Scientist: The target is a Vibrio cytidylyltransferase of the IspD/TarI family: MNYALIFAGGVGSRMNYGDIPKQFLTIGGKSIIILTIEKFDQHEDIDGILVVCVKEHINRLSSELQEHQVAKIIDVIPGGSTAQESILIGLKKLKEFNNKNNTILIHDGVRPVIDDDLITRNINTVAKHGSSVTIVPCKETILYRDGEESSGYSALERSNCIIARAPQCFKIDDVLPAAESSYTEQLEFIDTYSLMEHCGVKASFVEGQHSNIKITTIDDYLMAKNLLEGKYLNE

The starting minibinder is: SLSPEELARRLQRVFKEALEAMGWKGVDVNVFSEGDRFTVLVAQRDEDGSSSDPVILYLNREQAEALLRAAERVLRRAS

Modelled complex:
């Protein structure tokens, strides 16, 4: 079975439009979190979707899911104080729901620009290699200064620089014990990829499109709005 | 000289501190080693706890030591 674990939390200070949490800002009449969830709901190889969000938003999100007839929802449950804790809560729930070594696609609730091909390639890579992390190459040359009296900066080769995106996908029997161990040891990681790297689980990478962004700022929102609304108008 | 593990731990702490000294807010840094190869992840966390997509740098030992020296220079000038 292939389950999507969608996590969303907090209010985004960088996208302060009054009291509206960023995942509920709309594009084409749908909230960002609904647009994100629908990408997985509409994919033929996704068998179920678990959403983890702030307790105060559960009723609103559940109403929107019903309004848009999202069929593959397993549940909408309260998360923890961090994204890492919310993912652990979600993994425990998914293991309880179906006690097999399922594939879990871990994805942000505010990442609506994703296509079917990326989801398929992630599922296939997990089936072949045990893990799959979506990446994009760095577009910018990174410069660093390597001496106080030297004439300038050295550049890192772009092949040595990537950006970790989402989905980040694992077998539940690999990611759940690692997440539990990290929680017990009170270790904090930037993302699930870094958590799994710490635990010695090597990731396989799948290249995504540069438009696969997490919406965190007003500029991100405007870019996603243009991409998604332009797509709808041209179809 | 430092073991790879000791270099990774020091780079993780010092690079975060250097970025903060340069005015970066909410910086998280993770550094892992496998022998003399180093993986450096950098992201920024906003006030709601949401993290940016991390940039990942793959460094050999010489590059990791150069980054550490550059970060230490930043901290000396900030003191």
């Amino acid at each position: 079975m292939n389950y999507a674990l969608i996590f969303a939390g907090g209010v985004g200070s960088r996208m302060n439009y009054g009291d509206i949490p960023k995942q509920f800002l709309t594009i084409g009449g749908k909230s960002i979190i609904i647009l994100t969830i629908e990408k997985f709901d509409q994919h033929e190889d996704i068998d179920g979707i678990l959403v983890v969000c702030v307790k105060e938003h559960i009723n609103r999100l559940s109403s929107e899911l019903q309004e848009h007839q999202v069929a593959k929802i397993i549940d909408v449950i309260p998360g923890g104080s961090t994204a890492q804790e919310s993912i652990l809560i979600g993994l425990k729930k998914l293991k309880e729901f179906n006690n097999k070594n399922n594939t879990i696609l871990i994805h942000d609730g505010v990442r609506p620009v994703i296509d079917d091909d990326l989801i398929t390639r992630n599922i296939n890579t997990v089936a072949k290699h045990g893990s799959s992390v979506t990446i994009v190459p760095c577009k910018e040359t990174i410069l660093y200064r390597d001496g106080e009296e030297s004439s300038g900066y050295s550049a890192l080769e772009r092949s040595n620089c990537i950006i970790a995106r989402a989905p980040q996908c694992f077998k539940i029997d690999d990611v759940l014990p690692a997440a539990e161990s990290s929680y017990t040891e009170q270790l904090e990681f930037i993302d699930t990829y870094s958590l799994m790297e710490h635990c010695g689980v090597k990731a396989s990478f799948v290249e995504g499109q540069h438009s696969n962004i997490k919406i965190t700022t007003i500029d991100d929102y405007l870019m996603a709005k243009n991409l998604l609304e332009g797509k709808y108008l041209n179809e | 000289s430092l073991s790879p593990e000791e270099l990774a731990r020091r780079l993780q702490r010092v690079f975060k501190e250097a970025l903060e000294a340069m005015g970066w807010k909410g910086v998280d840094v993770n550094v892992f080693s496998e022998g003399d190869r180093f993986t450096v992840l950098v992201a920024q966390r906003d006030e709601d706890g949401s993290s940016s997509d991390p940039v990942i740098l793959y460094l050999n030992r010489e590059q990791a030591e150069a980054l550490l020296r550059a970060a230490e220079r930043v901290l000396r000038r900030a003191s």

Colleague: Every structure and binding outcome we discuss is a computational prediction, not a measurement.

Scientist: The binder's Asp28 rests against target Ile190, while its loop residue Asp48 touches Gly12 and forms a salt bridge with Lys22. Evaluate Asp28→Tyr/Asp48→Ser: better, worse or equivalent?

Colleague: Equivalent, by prediction, so the baseline stays. Tyr28 still touches Ile190 and Ser48 still touches Gly12. The Lys22 bridge and binder Asn30's hydrogen bond to Ile190 disappear, apparently at little net cost.

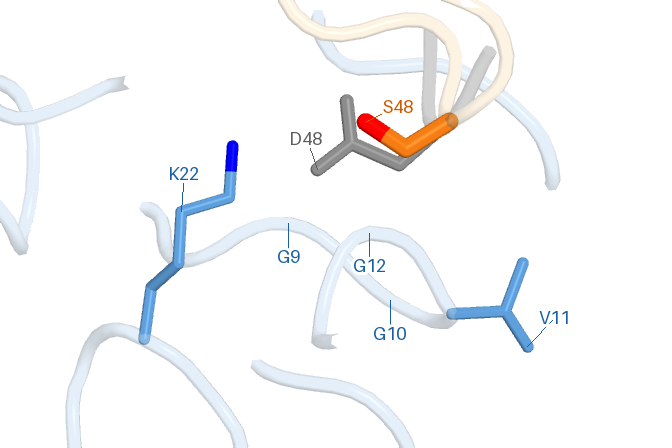
Asp48→Ser near target Gly12 and Lys22, with the old side chain gray, the new one orange and target residues blue. Throughout, dashed lines are the polar contacts of just the one model drawn; the text follows the consensus of the predictions, so the two can differ.

Scientist: On the binder's first strand, Asp28 meets Ile190 and Glu34 pairs with target Lys202. True or false: Asp28→Ala/Glu34→Ser weakens binding.

Colleague: False; predicted binding barely shifts, and neither change is kept. Ala28 still reaches Ile190, while Ser34 has no lasting partner. Neither acid seems essential.

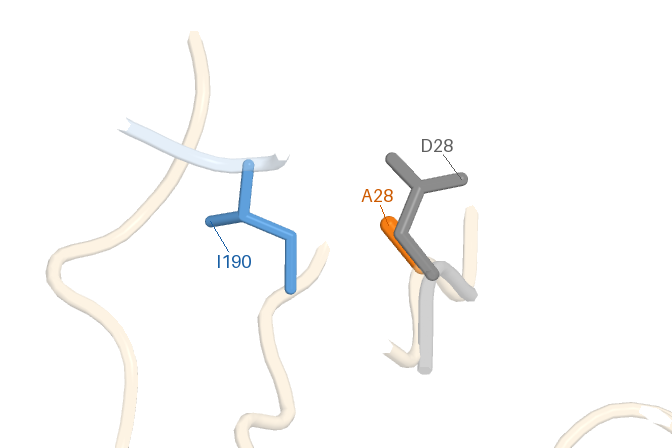
Asp28→Ala beside target Ile190.

Scientist: Binder loop residue Asp53 forms salt bridges with target Arg111 and Arg165, close to Asp108. Is the Asp53→Glu variant a poorer binder than the baseline?

Colleague: Yes, it is predicted to be poorer. Glu53 keeps the bridges and hydrogen-bonds to the Lys214 backbone, but binder Ser51 loses its bond to Lys214. The longer side chain may disturb the loop's fit despite its matching charge.

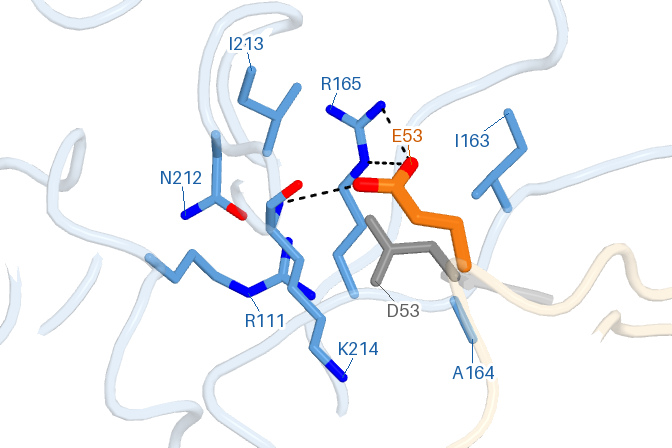
Asp53→Glu with target Arg111, Arg165 and Lys214.

Scientist: Binder Phe32 lies against target Phe189, Ser194, Glu197 and His198, and Glu34 pairs with Lys202. How would Phe32→Leu/Glu34→Arg change the interaction?

Colleague: It is expected to strengthen it, and this becomes the baseline. Leu32 keeps those contacts except Phe189. Arg34 pairs with Glu197, though it sits near the like-charged Lys202. Elsewhere, binder Asn30 bonds to the Glu188 backbone, Leu57 reaches Ile142, and Tyr58 bonds to Tyr193. The sheet may settle better against the target, but neither change can be credited alone.

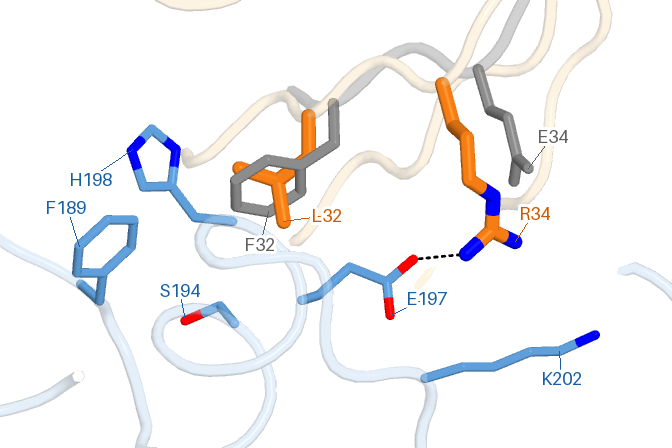
Phe32→Leu/Glu34→Arg with target Phe189, Ser194, Glu197, His198 and Lys202.

Scientist: Binder Asp53 still pairs with Arg111 and Arg165. What does Asp53→Ile do to the strength of the complex?

Colleague: It weakens it greatly in the prediction, leaving no reliable binding arrangement. A branched hydrocarbon cannot balance the arginines' charge, which probably explains the loss.

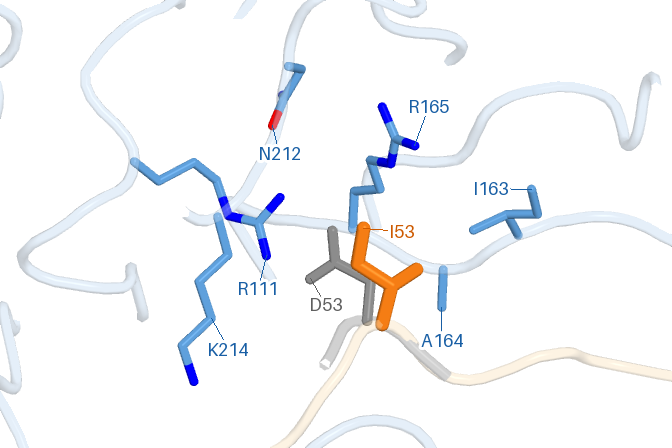
Asp53→Ile near target Arg111, Arg165 and Lys214.

Scientist: Tyr58, on the binder's third strand, pairs backbones with target Asn160, touches Ile162 and hydrogen-bonds to Tyr193. Evaluate Tyr58→Phe: better, worse or equivalent?

Colleague: A better predicted binder, and the new baseline. Phe58 gives up the Tyr193 bond, keeps the other contacts and gains Phe205. This largely nonpolar patch may prefer a plain ring to a hydroxyl that must shed water.

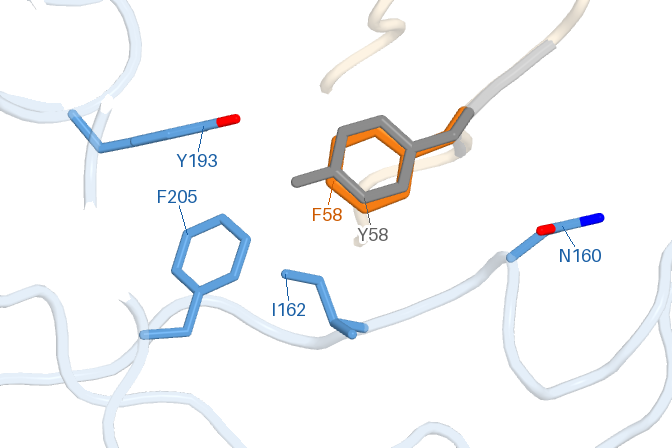
Tyr58→Phe with target Asn160, Ile162, Tyr193 and Phe205.

Scientist: On that strand, Ile56 pairs backbones with target Ile162 and nestles against it and Tyr193. True or false: Ile56→Val weakens binding.

Colleague: False, predicted binding strengthens, so Val56 joins the baseline. It has the same partners, so the contacts don't explain the gain. Perhaps valine fits more easily while retaining the branched shape that favors strands.

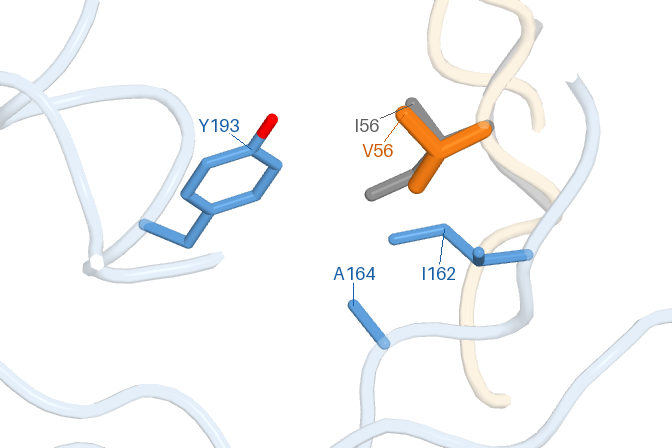
Ile56→Val with target Ile162, Ala164 and Tyr193.

Scientist: Thr39, on the binder's second strand, grazes target Tyr193, and the Ser51 backbone bonds to Lys214. Is Thr39→Val/Ser51→Gln poorer than the baseline?

Colleague: No, it is modelled as equivalent and isn't kept. Val39 sits against Tyr193, and Gln51 keeps the backbone bond while reaching Ile190. Binder Leu57 and Leu59 lose Leu156, so gains and losses may cancel.

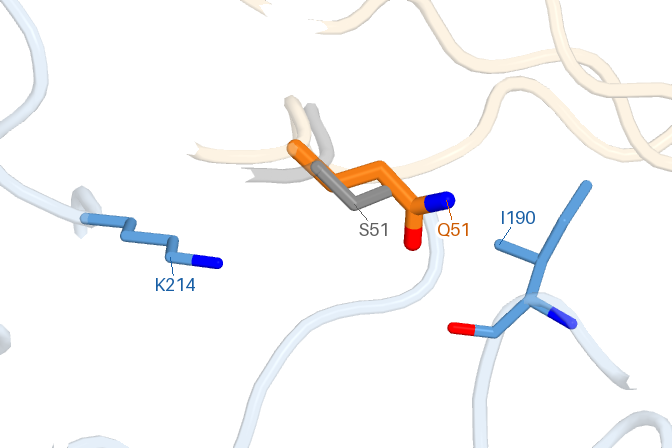
Ser51→Gln with target Ile190 and Lys214.

Scientist: Ala66, in the binder's second helix, rests on target Tyr144. How would Ala66→Glu change the interaction?

Colleague: It likely wouldn't, according to the prediction. Glu66 only brushes Tyr144 and Ala155, while binder Ala70 takes up contact with Tyr144. Binder Arg69 loses its bridge to Asp146, suggesting that this helix has some freedom. The baseline stands.

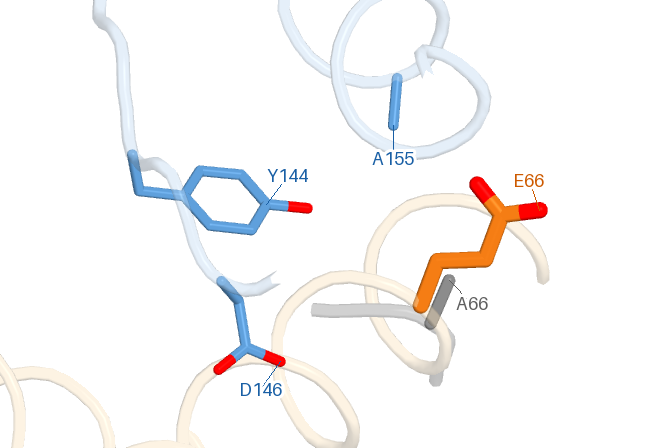
Ala66→Glu near target Tyr144, Asp146 and Ala155.

Scientist: Binder Thr39 skims Tyr193 and Ala66 touches Tyr144. What does combining Thr39→Val/Ala66→Glu do to the complex?

Colleague: Nothing notable in predicted strength, so neither is adopted. Val39 now meets Glu197, and Glu66 just reaches Ala155 and Arg158. Their partners vary between steps, which suggests that neither is an anchor.

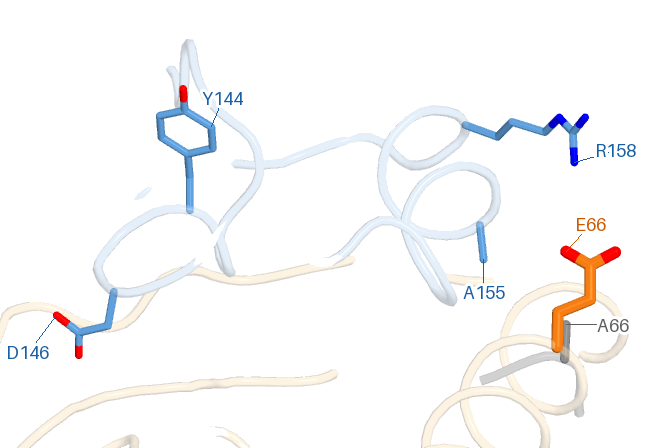
Ala66→Glu near target Tyr144, Ala155 and Arg158.

Scientist: Ser3, near the binder's amino terminus, has no regular target contact. Evaluate Ser3→Thr: better, worse or equivalent?

Colleague: Equivalent in the prediction, and not kept. Thr3 also has no steady partner, so an added methyl presumably has little to offer.

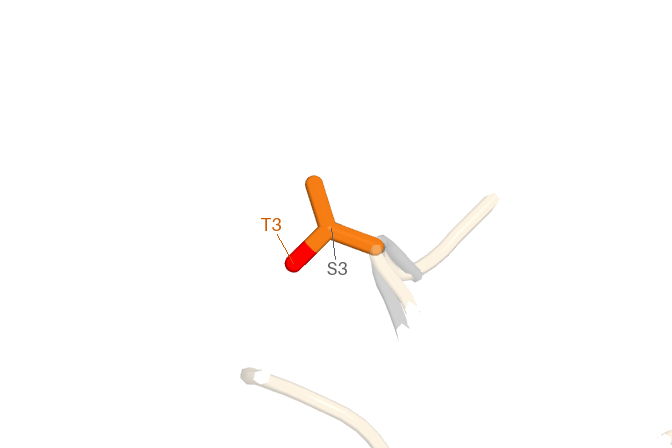
Ser3→Thr, with no target residue close enough to draw.

Scientist: Binder Ser51 bonds to Lys214 through its backbone. True or false: Ser51→Gln alone weakens binding.

Colleague: False; computed binding hardly moves, and serine stays. Gln51 again keeps the bond and touches Ile190. A backbone interaction can plausibly accommodate either side chain.

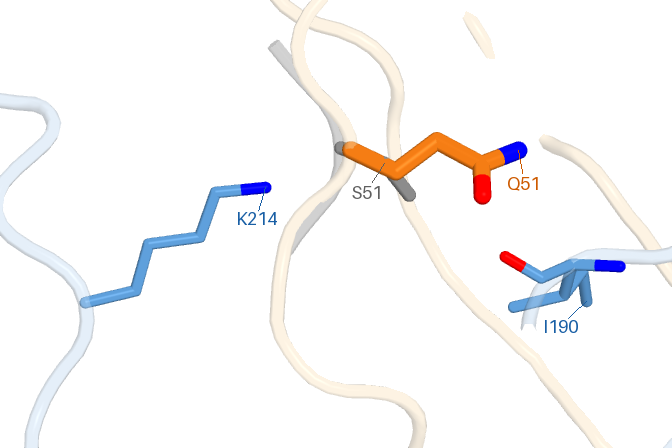
Ser51→Gln beside target Ile190 and Lys214.

Scientist: Binder Asp53 lies against Arg165 and pairs with it and Arg111. Is Asp53→Phe poorer than the baseline?

Colleague: Yes, far poorer by prediction, with no dependable placement on the target. Aromatic rings can stack on arginine, but here bulk without charge seems no substitute for a compact acid.

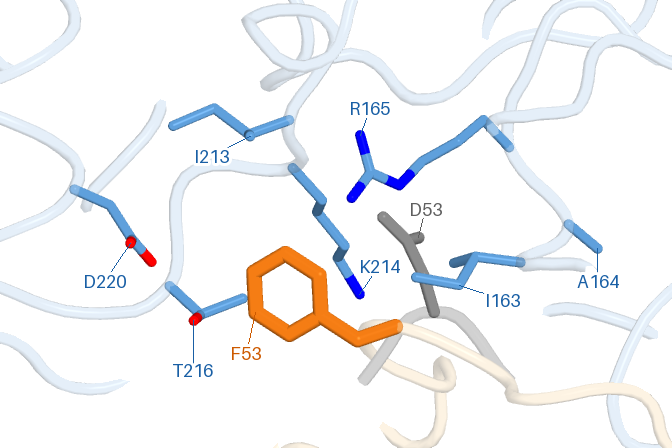
Asp53→Phe near target Arg165, Lys214 and Asp220.

Scientist: Next to Asp53 and its arginine partners, binder Pro54 pairs backbones with target Ala164 and touches it and Ile190. How would Asp53→Asn/Pro54→Leu change the interaction?

Colleague: It is predicted to weaken it sharply. Asn53 touches Ile163 and hydrogen-bonds to Arg165, but the salt bridges are gone. Leu54 keeps proline's contacts, while binder Asn30 loses its hold on Glu188 through Ile190. Lost charge fits the earlier steps, though losing proline's rigidity could contribute.

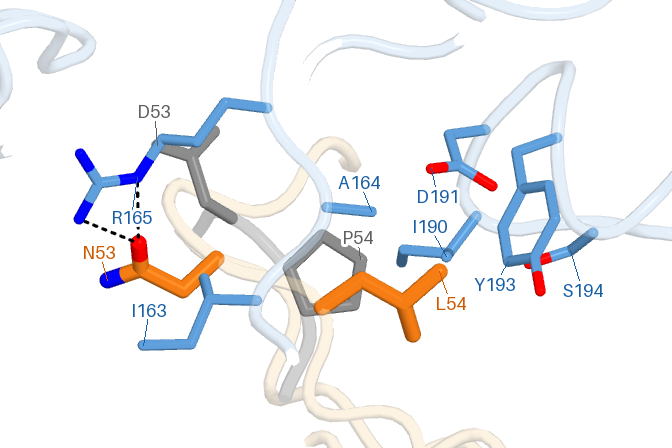
Asp53→Asn/Pro54→Leu with target Ile163, Ala164, Arg165 and Ile190.

Scientist: In this baseline, binder Asp48 touches Ser13 and Arg14, and Val56 sits against Ile162 and Tyr193. What does Asp48→Ser/Val56→Leu do to the complex?

Colleague: It weakens predicted binding. Ser48 touches Ser13 and bonds to Lys22. Leu56 keeps its backbone pairing and adds Ala164, but binder Phe58 no longer packs against Asn160. Since Ser48 was tolerated in an earlier pair, crowding by leucine is plausible, though this step doesn't isolate it.

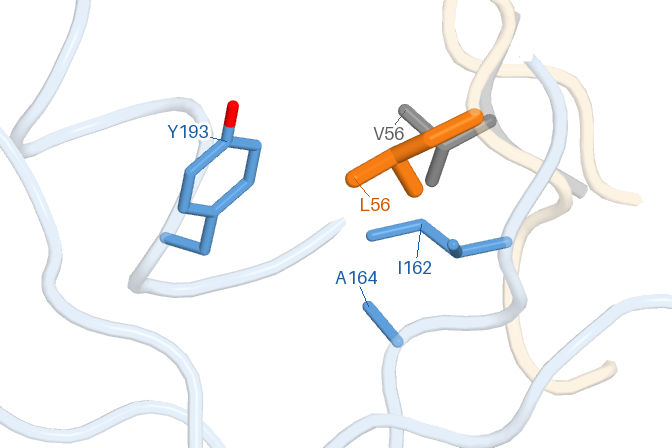
Val56→Leu with target Ile162, Ala164 and Tyr193.

Scientist: Binder Pro54 sits against Ala164 and Ile190. Evaluate Pro54→Gly: better, worse or equivalent?

Colleague: Worse, as modelled. Gly54 keeps the backbone bond to Ala164 but loses the packing, and binder Ser50 loses its bond to Lys22. Glycine probably leaves a gap and loosens the loop.

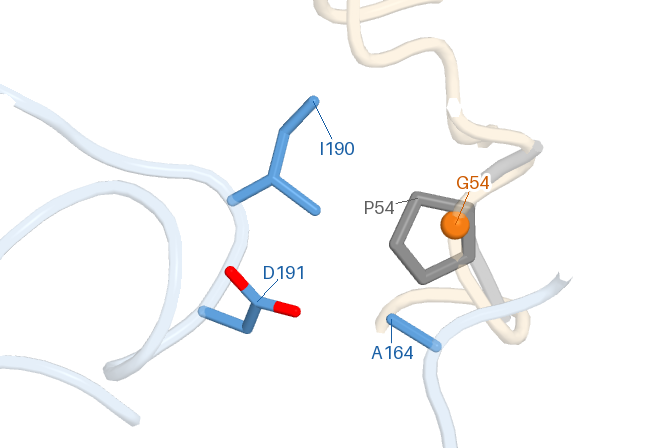
Pro54→Gly with target Ala164, Ile190 and Asp191.

Scientist: Which design is best overall?

Colleague: The one carrying Phe32→Leu/Glu34→Arg/Ile56→Val/Tyr58→Phe, predicted with a confident interface to bind far better than the start: SLSPEELARRLQRVFKEALEAMGWKGVDVNVLSRGDRFTVLVAQRDEDGSSSDPVVLFLNREQAEALLRAAERVLRRAS

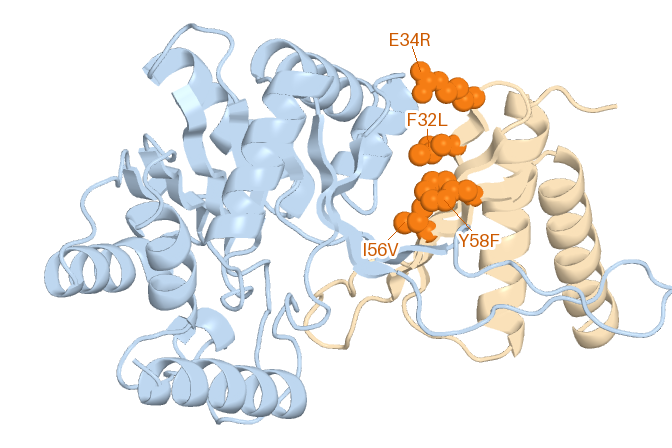
The final complex, with the target pale blue, the binder pale orange and changed side chains as orange spheres.

Scientist: So what does this target want from a binder?

Colleague: The predictions favor aspartate at binder position 53, facing target Arg111 and Arg165, followed by proline against Ala164 and Ile190. Binder residues 54, 56 and 58 pair backbones with target Ala164, Ile162 and Asn160. Compact valine suits 56, and phenylalanine suits 58, where it reaches Phe205.

Leu32 against the target's Ser194, Glu197 and His198 is favored together with Arg34, although Arg34 has no steady contact in the final model. Binder positions 3, 28, 39, 51 and 66 tolerate the substitutions tried, without predicted gain. The changes to avoid are a longer or uncharged side chain at 53, glycine at 54 and, less certainly, leucine at 56.